Nanobody variants against ATP phosphoribosyltransferase

Target, ATP phosphoribosyltransferase: MATAAAAATLTRFKLVFFVPPASLAACKTAIFAAGAGCYPGPGNYTEVCWTTLGTGQFRPGDSAKPANGAVGKLEVLEEVRVETLCQGEEVVRRAVEALKSAHPYEEVAYDIVKLEDF

Starting nanobody, numbered sequentially along the chain: EVQLVESGGGVVQPGGSLRLSCAASGFTGGIRFVYWYRQAAGIERELIASIIGEDLKLYVDSVKGRFTISRDNSENTMYLQMNSLRAEDTGLYYCATAYKEDGVVPIVWGQGTLVTVSS

Modelled complex:
């Protein structure tokens, strides 16, 4: 079982999600513990992410159980957009699971983007 | 108000063992995560062990095989069993967790408990 060939390339993913500021620390801690935010260079950088404070909005539908806001009412609030690297499919799955557990919302807004290697 | 109180630190010889405890109180929901951090003198706090979800336990390489993280949900208590202790394990040990409260999920820290491994 040649380990060098097996470790040559891991598919890289970018995890993007949105979270109210009061819950940002809990979500970052959870996804980094799951392995997100790690870069393979000699510096061994960890807990790497980019954050941007902005304004999000949503209108909960009739069957929603909103953690914030009310069914049918447009909610507008501050949210932080978070971007971080996940190396490998296992890491991204663990990070998404960790995010869902730590996030205040029942339905978490996140995206997974597969990255090209150049 | 949610509080975490660590205990079980102390002085131990190399090769010895300690069990750290972290008692949680004031929760209106359940503990979602268990984290243990270590801070050696002059160094930033390092995450060394975690429980994610119900049963995924993760460790940094320097403690893997020697430390065991666990949780007792009936007692709202988190543990770190430290075996085969070494001088480099000396430091202040913190527990941390996240909990869900009314649309917010903050992270909560303990005050820390000192572990000294002396020859």
């Amino acid at each position: 079982m040649a380990t060098a060939a097996a470790a040559a390339t891991l598919t890289r993913f970018k995890l993007v999600f949105f979270v109210p500021p009061a819950s940002l620390a809990a979500c970052k801690t959870a996804i980094f513990a799951a392995g997100a935010g790690c870069y393979p260079g000699p510096g061994n950088y960890t807990e790497v992410c980019w954050t941007t404070l902005g304004t999000g909005q949503f209108r909960p539908g009739d069957s929603a159980k909103p953690a914030n806001g009310a069914v049918g009412k447009l909610e507008v609030l501050e949210e932080v957009r978070v971007e971080t690297l996940c190396q490998g499919e296992e890491v991204v799955r663990r990070a998404v699971e960790a995010l869902k557990s730590a996030h205040p919302y029942e339905e978490v807004a996140y995206d997974i983007v597969k990255l090209e290697d150049f | 108000e949610v509080q975490l109180v660590e205990s079980g630190g102390g002085v131990v010889q190399p090769g010895g063992s300690l069990r750290l405890s972290c008692a949680a109180s004031g929760f209106t929901g359940g503990i979602r995560f268990v984290y243990w951090y270590r801070q050696a003198a002059g160094i930033e706090r390092e995450l060394i062990a975690s429980i994610i979800g119900e049963d995924l336990k993760l460790y940094v390489d320097s403690v893997k095989g020697r430390f065991t993280i666990s949780r007792d949900n009936s007692e709202n208590t988190m543990y770190l069993q430290m075996n085969s202790l070494r001088a480099e394990d000396t430091g202040l040990y913190y527990c941390a967790t996240a909990y869900k409260e009314d649309g917010v999920v903050p992270i909560v820290w303990g005050q820390g408990t000192l572990v000294t491994v002396s020859s």

All structures here, and all gains, losses and ties, are computed rather than measured.

1. If L58R/V104A were made in the starting nanobody, would you call the result a stronger or weaker binder? Prediction: Weaker. In the starting baseline, CDR2 residue L58 rests on target A34, and CDR3 residue V104 on target A22. The variant cannot be placed reliably on the target. Adding charge at one nonpolar contact and shortening the other could each be costly, but their effects cannot be separated.

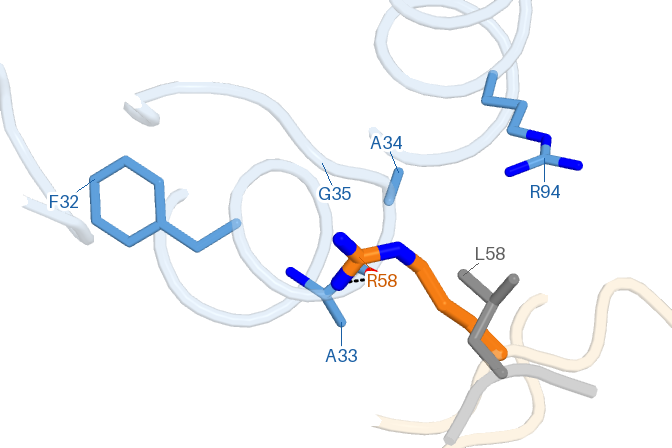
L58R near target A33, A34 and R94, with the old side chain gray, the new one orange and target residues blue. These views use one predicted model apiece and draw its polar contacts as dashes; the text counts only contacts that most of the models share.

2. What would you expect if V104N/V105L were applied to the binder? Prediction: Expect weaker binding. Baseline V105 in CDR3 sits among target A26, A102 and P104, and its backbone hydrogen-bonds to target S23. No dependable binding geometry emerges for the variant. Leucine may crowd that site, or polar asparagine may suit target A22 poorly.

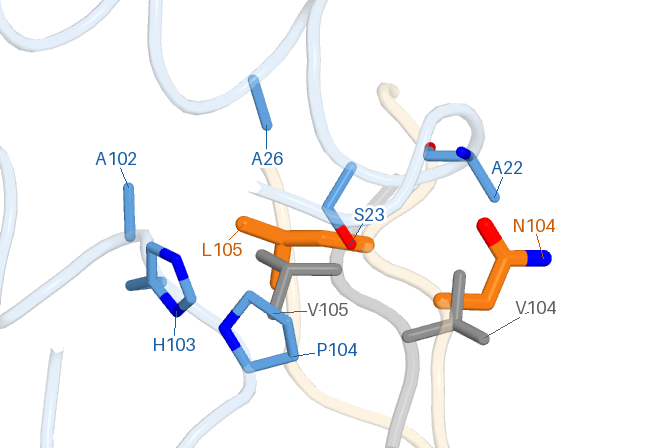
V104N/V105L near target A22, S23, A26, A102 and P104.

3. Is the Y35F/P106E variant likely to gain or lose affinity? Prediction: Likely to gain, and it becomes the baseline. In CDR1, F35 keeps tyrosine's contacts with target T29 and A33, so the hydroxyl seems dispensable. In CDR3, P106 only grazes target A26, and E106 grazes A22 and A26. Binder K100 gains a hydrogen bond to the backbone of target P104, while binder I107 loses target A25. Neither mutation can take sole credit.

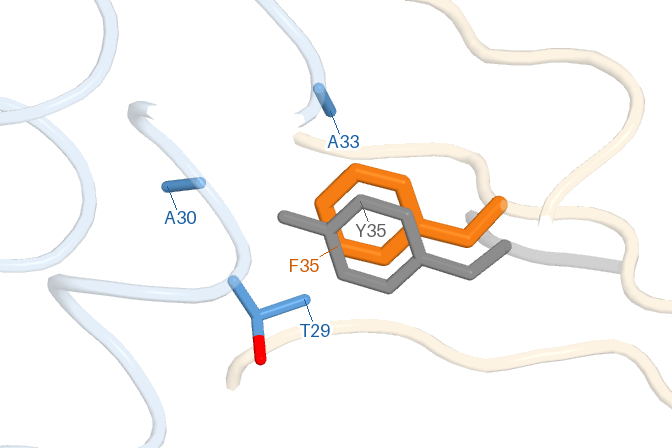
Y35F beside target T29, A30 and A33.

4. Does V104M make the binder–target association less stable? Prediction: Yes, far less stable. The compact valine against target A22 becomes a long, flexible side chain, and the binder's placement turns uncertain. Methionine is also hydrophobic, which suggests that shape matters here.

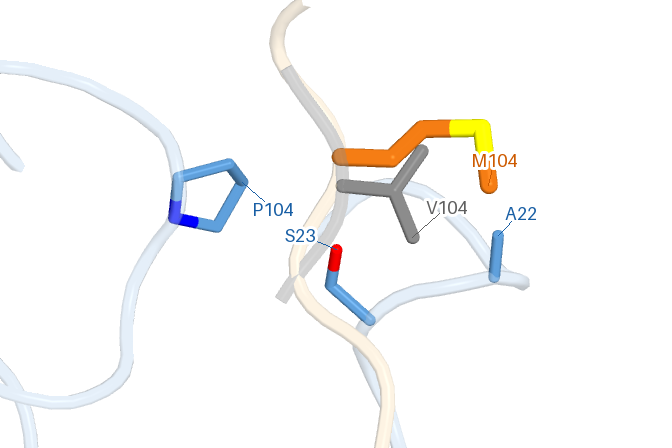
V104M beside target A22, S23 and P104.

5. Put plainly, does V104T help or harm binding? Prediction: It harms. Threonine keeps valine's branched shape but swaps a methyl for a hydroxyl. There is no trustworthy complex to inspect, though the methyl side chain of target A22 plausibly prefers a nonpolar partner.

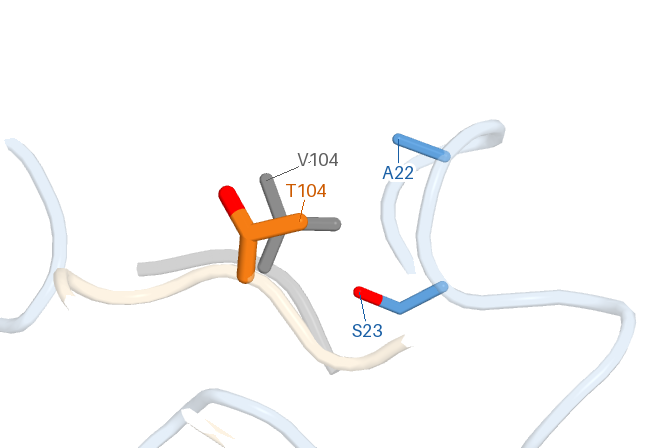
V104T beside target A22 and S23.

6. Can L56Y be regarded as beneficial for engaging the target? Prediction: No, it is detrimental. L56 in CDR2 lies against target R94, and tyrosine keeps that contact while adding a hydrogen bond to it. However, binder L58 loses the contact it has with R94 in the baseline. The new bond may not repay the disturbance to neighboring packing.

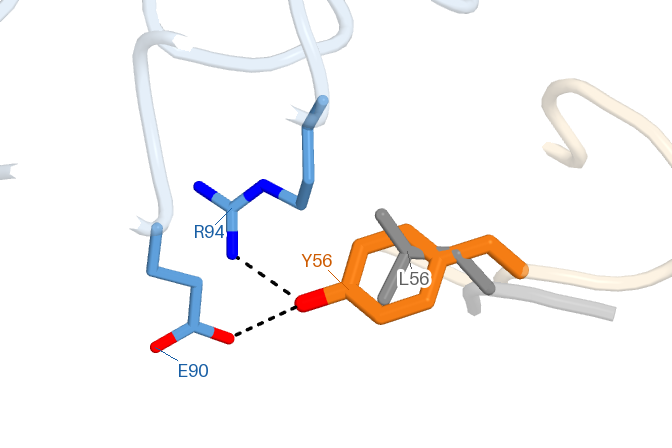
L56Y with target E90 and R94.

7. If I107V were made, would the binder be stronger or weaker? Prediction: Neither; it is comparable, and the baseline keeps I107. This CDR3 isoleucine spans target A26 and T29, whereas the shorter valine reaches only A26. Binder F33 also loses target A98, and binder K100 stops packing against target P104. These losses do not explain the tie.

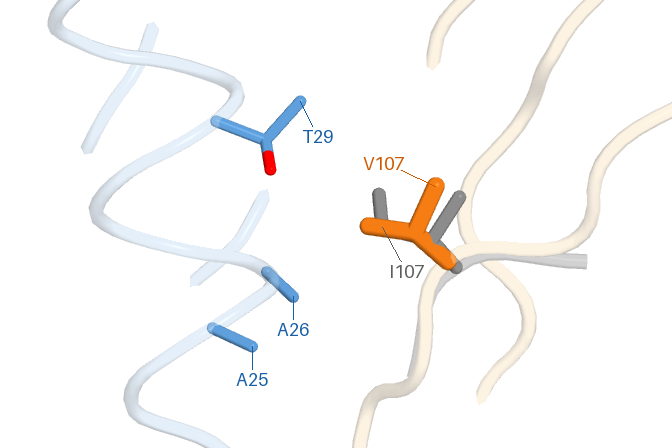
I107V with target A25, A26 and T29.

8. What would you expect from applying F33I? Prediction: Expect much stronger binding; this becomes the baseline. In CDR1, F33 contacts target A30, A98, S101 and A102, while I33 keeps only S101 and A102. Binder I52 trades target A33 for E97. The smaller, branched side chain may let the loops settle better against the helices, although the contacts alone do not account for so large a gain.

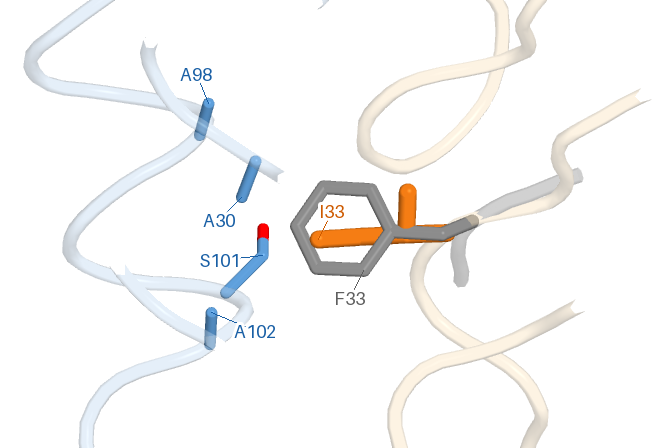
F33I among target A30, A98, S101 and A102.

9. Is V104S likely to raise or lower affinity? Prediction: Likely to lower it. Where valine sits firmly against target A22, serine only brushes A22, S23 and P104. A small polar side chain probably offers too little nonpolar surface to hold this contact.

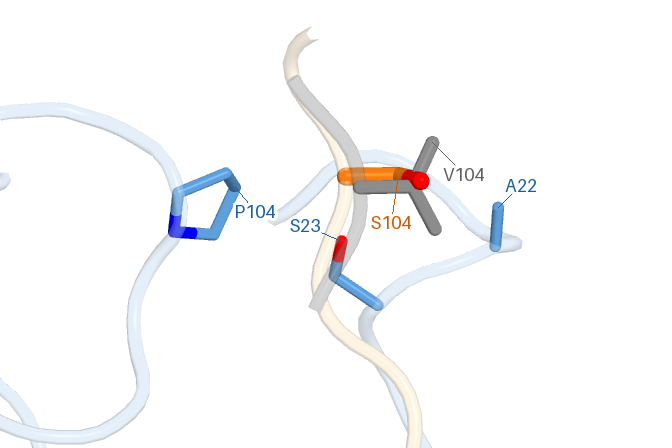
V104S near target A22, S23 and P104.

10. Does L58I destabilize the association? Prediction: No, stability is about the same, and the baseline keeps L58. Leucine contacts target A34 and R94, while isoleucine retains only A34. An aliphatic side chain of this size seems sufficient, whichever way it branches.

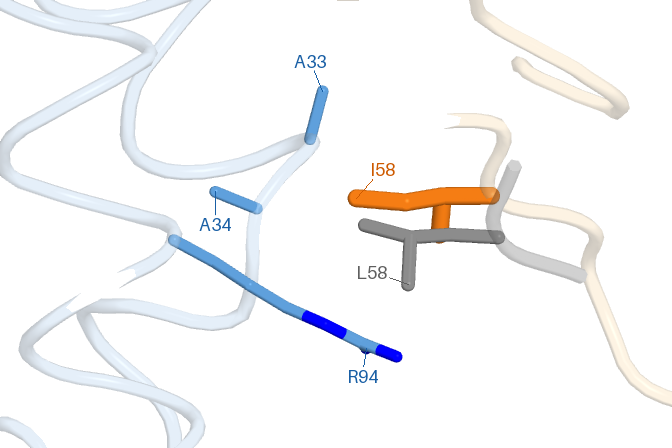
L58I near target A33, A34 and R94.

11. Does V104M help or harm binding now that the baseline carries I33? Prediction: It harms. This time methionine can be placed, and it merely skims target A22, S23 and P104 instead of reproducing valine's packing against A22. Its extra length apparently brings no useful contact.

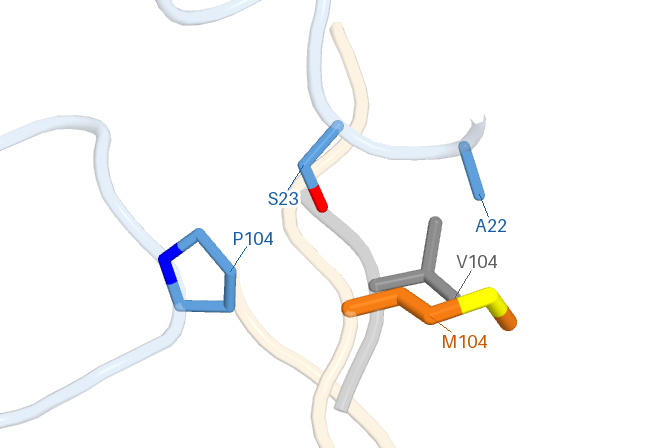
V104M with target A22, S23 and P104.

12. Can V105F be considered beneficial for target engagement? Prediction: No, it is highly detrimental. Valine fits between target A26, A102 and P104, but the variant has no well-defined bound position. The ring is probably too bulky for that space and could also pull the binder's backbone away from its hydrogen bond with target S23.

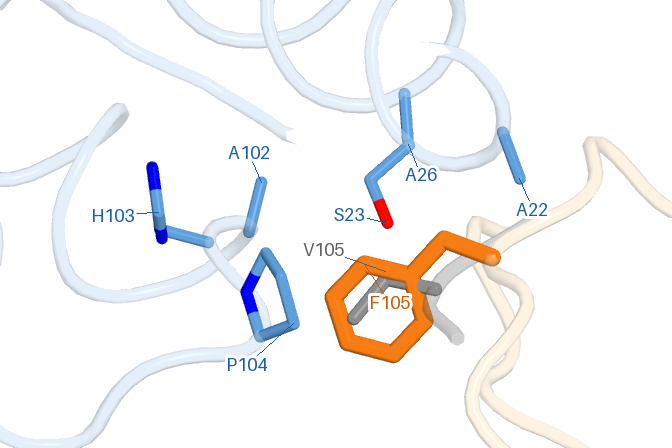
V105F among target S23, A26, A102 and P104.

13. With S50A/E106R made, would you call the binder stronger or weaker? Prediction: Neither; it is comparable, and the baseline stands. S50 in CDR2 grazes target A33, and alanine makes no lasting contact. E106 lightly touches target A22 and A26, and arginine only A26. Both positions are peripheral, which may be why the pair is tolerated despite a charge reversal.

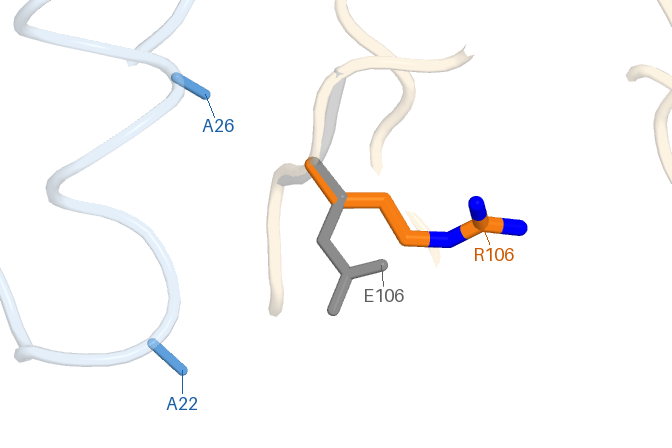
E106R near target A22 and A26.

14. What would you expect if I52N were introduced? Prediction: Expect much weaker binding. I52 in CDR2 bridges two target helices, touching A34 on one and E97 and A98 on the other. With asparagine, the complex cannot be modelled with confidence. An amide in this largely nonpolar spot would probably shed water without finding good replacement hydrogen bonds.

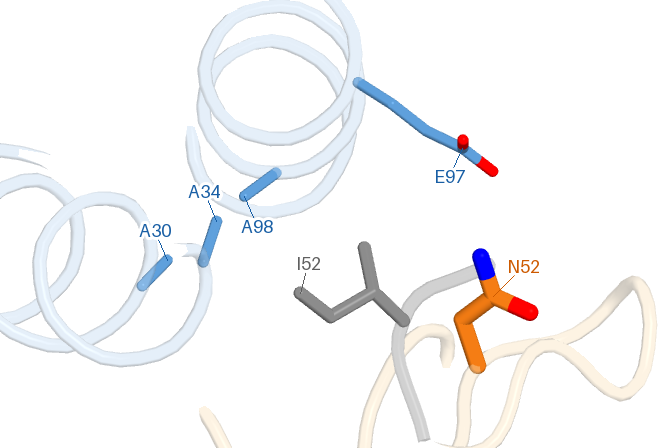
I52N laid onto the baseline's pose, with target A30, A34, E97 and A98.

15. Is the G53S variant likely to gain or lose affinity? Prediction: Likely to gain, and it becomes the baseline. G53 in CDR2 scarcely reaches target E97 and S101, whereas serine packs against E97 and hydrogen-bonds to it. Binder I33 gains target A30, and binder I52 gains a backbone hydrogen bond to target S101. Pairing a hydroxyl with the carboxylate, together with these shifts, seems to outweigh binder F35 losing target A33 and binder I52 losing target A34.

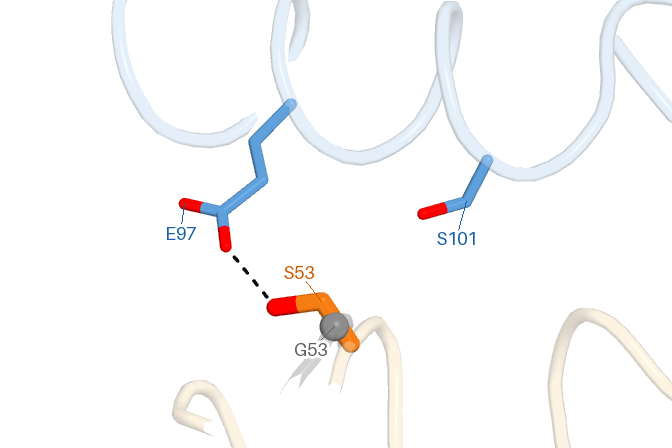
G53S beside target E97 and S101.

16. Does L56F make the association less stable? Prediction: Yes, much less stable. Phenylalanine touches target R94 and E97 just as leucine does, and binder F35 even gains target A30 and A33. But hydrogen bonds disappear between binder R32 and the target K100 backbone, and between the binder I52 backbone and target S101. Binder I33 also loses target A102. As with tyrosine, a ring here appears to disturb contacts elsewhere.

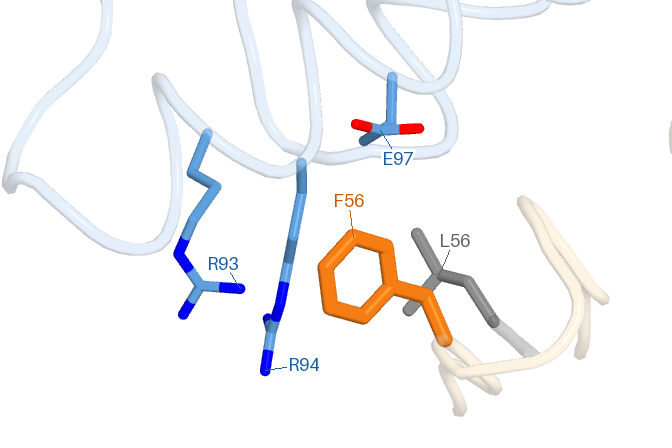
L56F beside target R93, R94 and E97.

17. In plain terms, does S50I/V105F help or harm binding? Prediction: It harms greatly. Bulk is added both at S50, on the fringe of target A33, and at V105, among target A26, A102 and P104. No convincing bound arrangement results. V105F was very damaging alone and could suffice here, so the effect of S50I stays unknown.

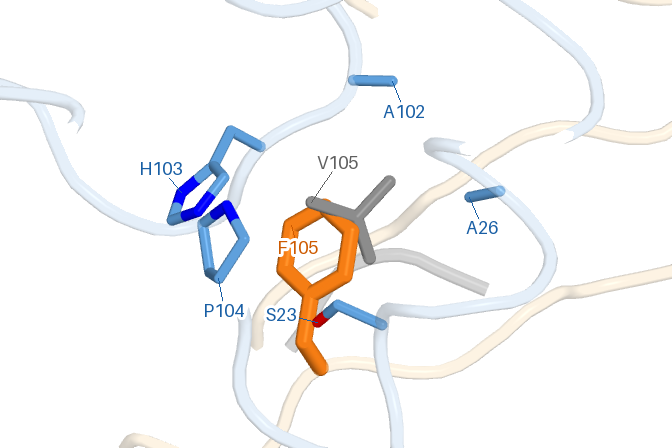
V105F with target S23, A26, A102, H103 and P104.

18. Can L58F/K100A be regarded as beneficial for engagement? Prediction: No, it is strongly detrimental. F58 contacts target A33 in place of leucine's A34 and R94. In CDR3, alanine gives up binder K100's packing and hydrogen bond with target P104. Binder R32 switches a hydrogen bond from the backbone of target K100 to that of H103, and binder I52 regains target A34. Either mutation, or both, could be responsible.

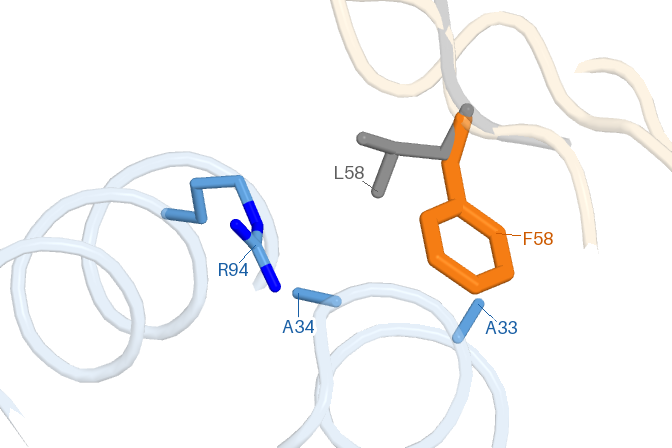
L58F near target A33, A34 and R94.

19. If A98Y were made in the binder, would the result be stronger or weaker? Prediction: Much weaker. Binder A98 in CDR3 has no consistent target contact, and the variant's placement is unresolved, so contacts offer no explanation. A large ring might distort the loop or collide with the target.

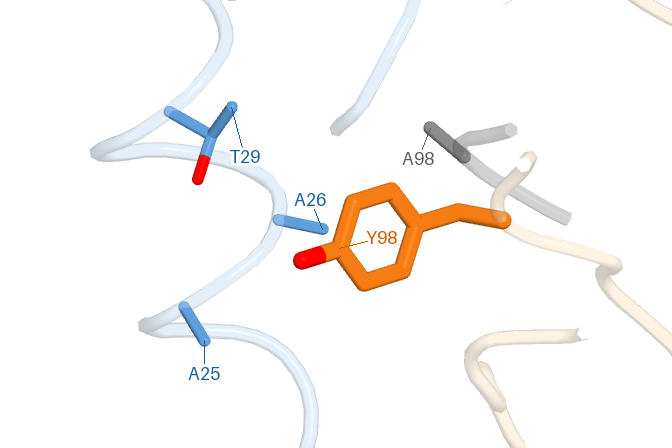
Binder A98Y with target A25, A26 and T29.

The best design is the baseline from trial 15, carrying F33I/Y35F/G53S/P106E. Its interface is modelled with confidence, and it is predicted to bind far better than the starting nanobody.

Its sequence: EVQLVESGGGVVQPGGSLRLSCAASGFTGGIRIVFWYRQAAGIERELIASIISEDLKLYVDSVKGRFTISRDNSENTMYLQMNSLRAEDTGLYYCATAYKEDGVVEIVWGQGTLVTVSS

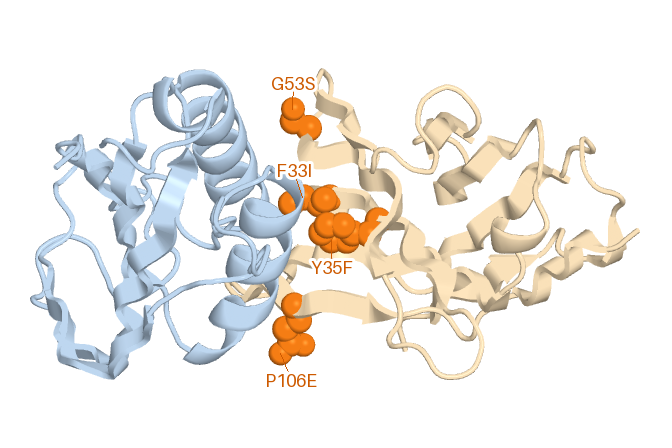
The whole final complex, with the target pale blue, the binder pale orange and side chains that differ from the start as orange spheres.

Against this target, the predictions favor compact hydrophobic side chains on the alanine-rich helical surface. Binder I33 covers target A30, S101 and A102, and does much better than phenylalanine. Binder I52 lies on target E97 and A98, while binder L56 and L58 share target R94. In CDR3, valine is preferred at 104, against target A22, and at 105, among target A26, A102 and P104. Binder F35 and I107 meet target T29, and the binder's framework L47 meets target A33. Similar aliphatic residues are tolerated at binder 58 and 107.

Hydrogen bonds complement this packing. Serine is favored over glycine at binder 53, where it pairs with target E97. The best design also bonds binder R32 to the backbone of target K100 and S101, binder K100 to the backbone of target P104, and the backbones of binder I52 and V105 to target S101 and S23, respectively.

On the binder, the predictions disfavor aromatic rings at 56, 98 and 105, asparagine at 52, and polar or longer replacements at 104. They also caution against judging a mutation by its own contacts, since a side chain can gain a hydrogen bond while the interface as a whole fares worse.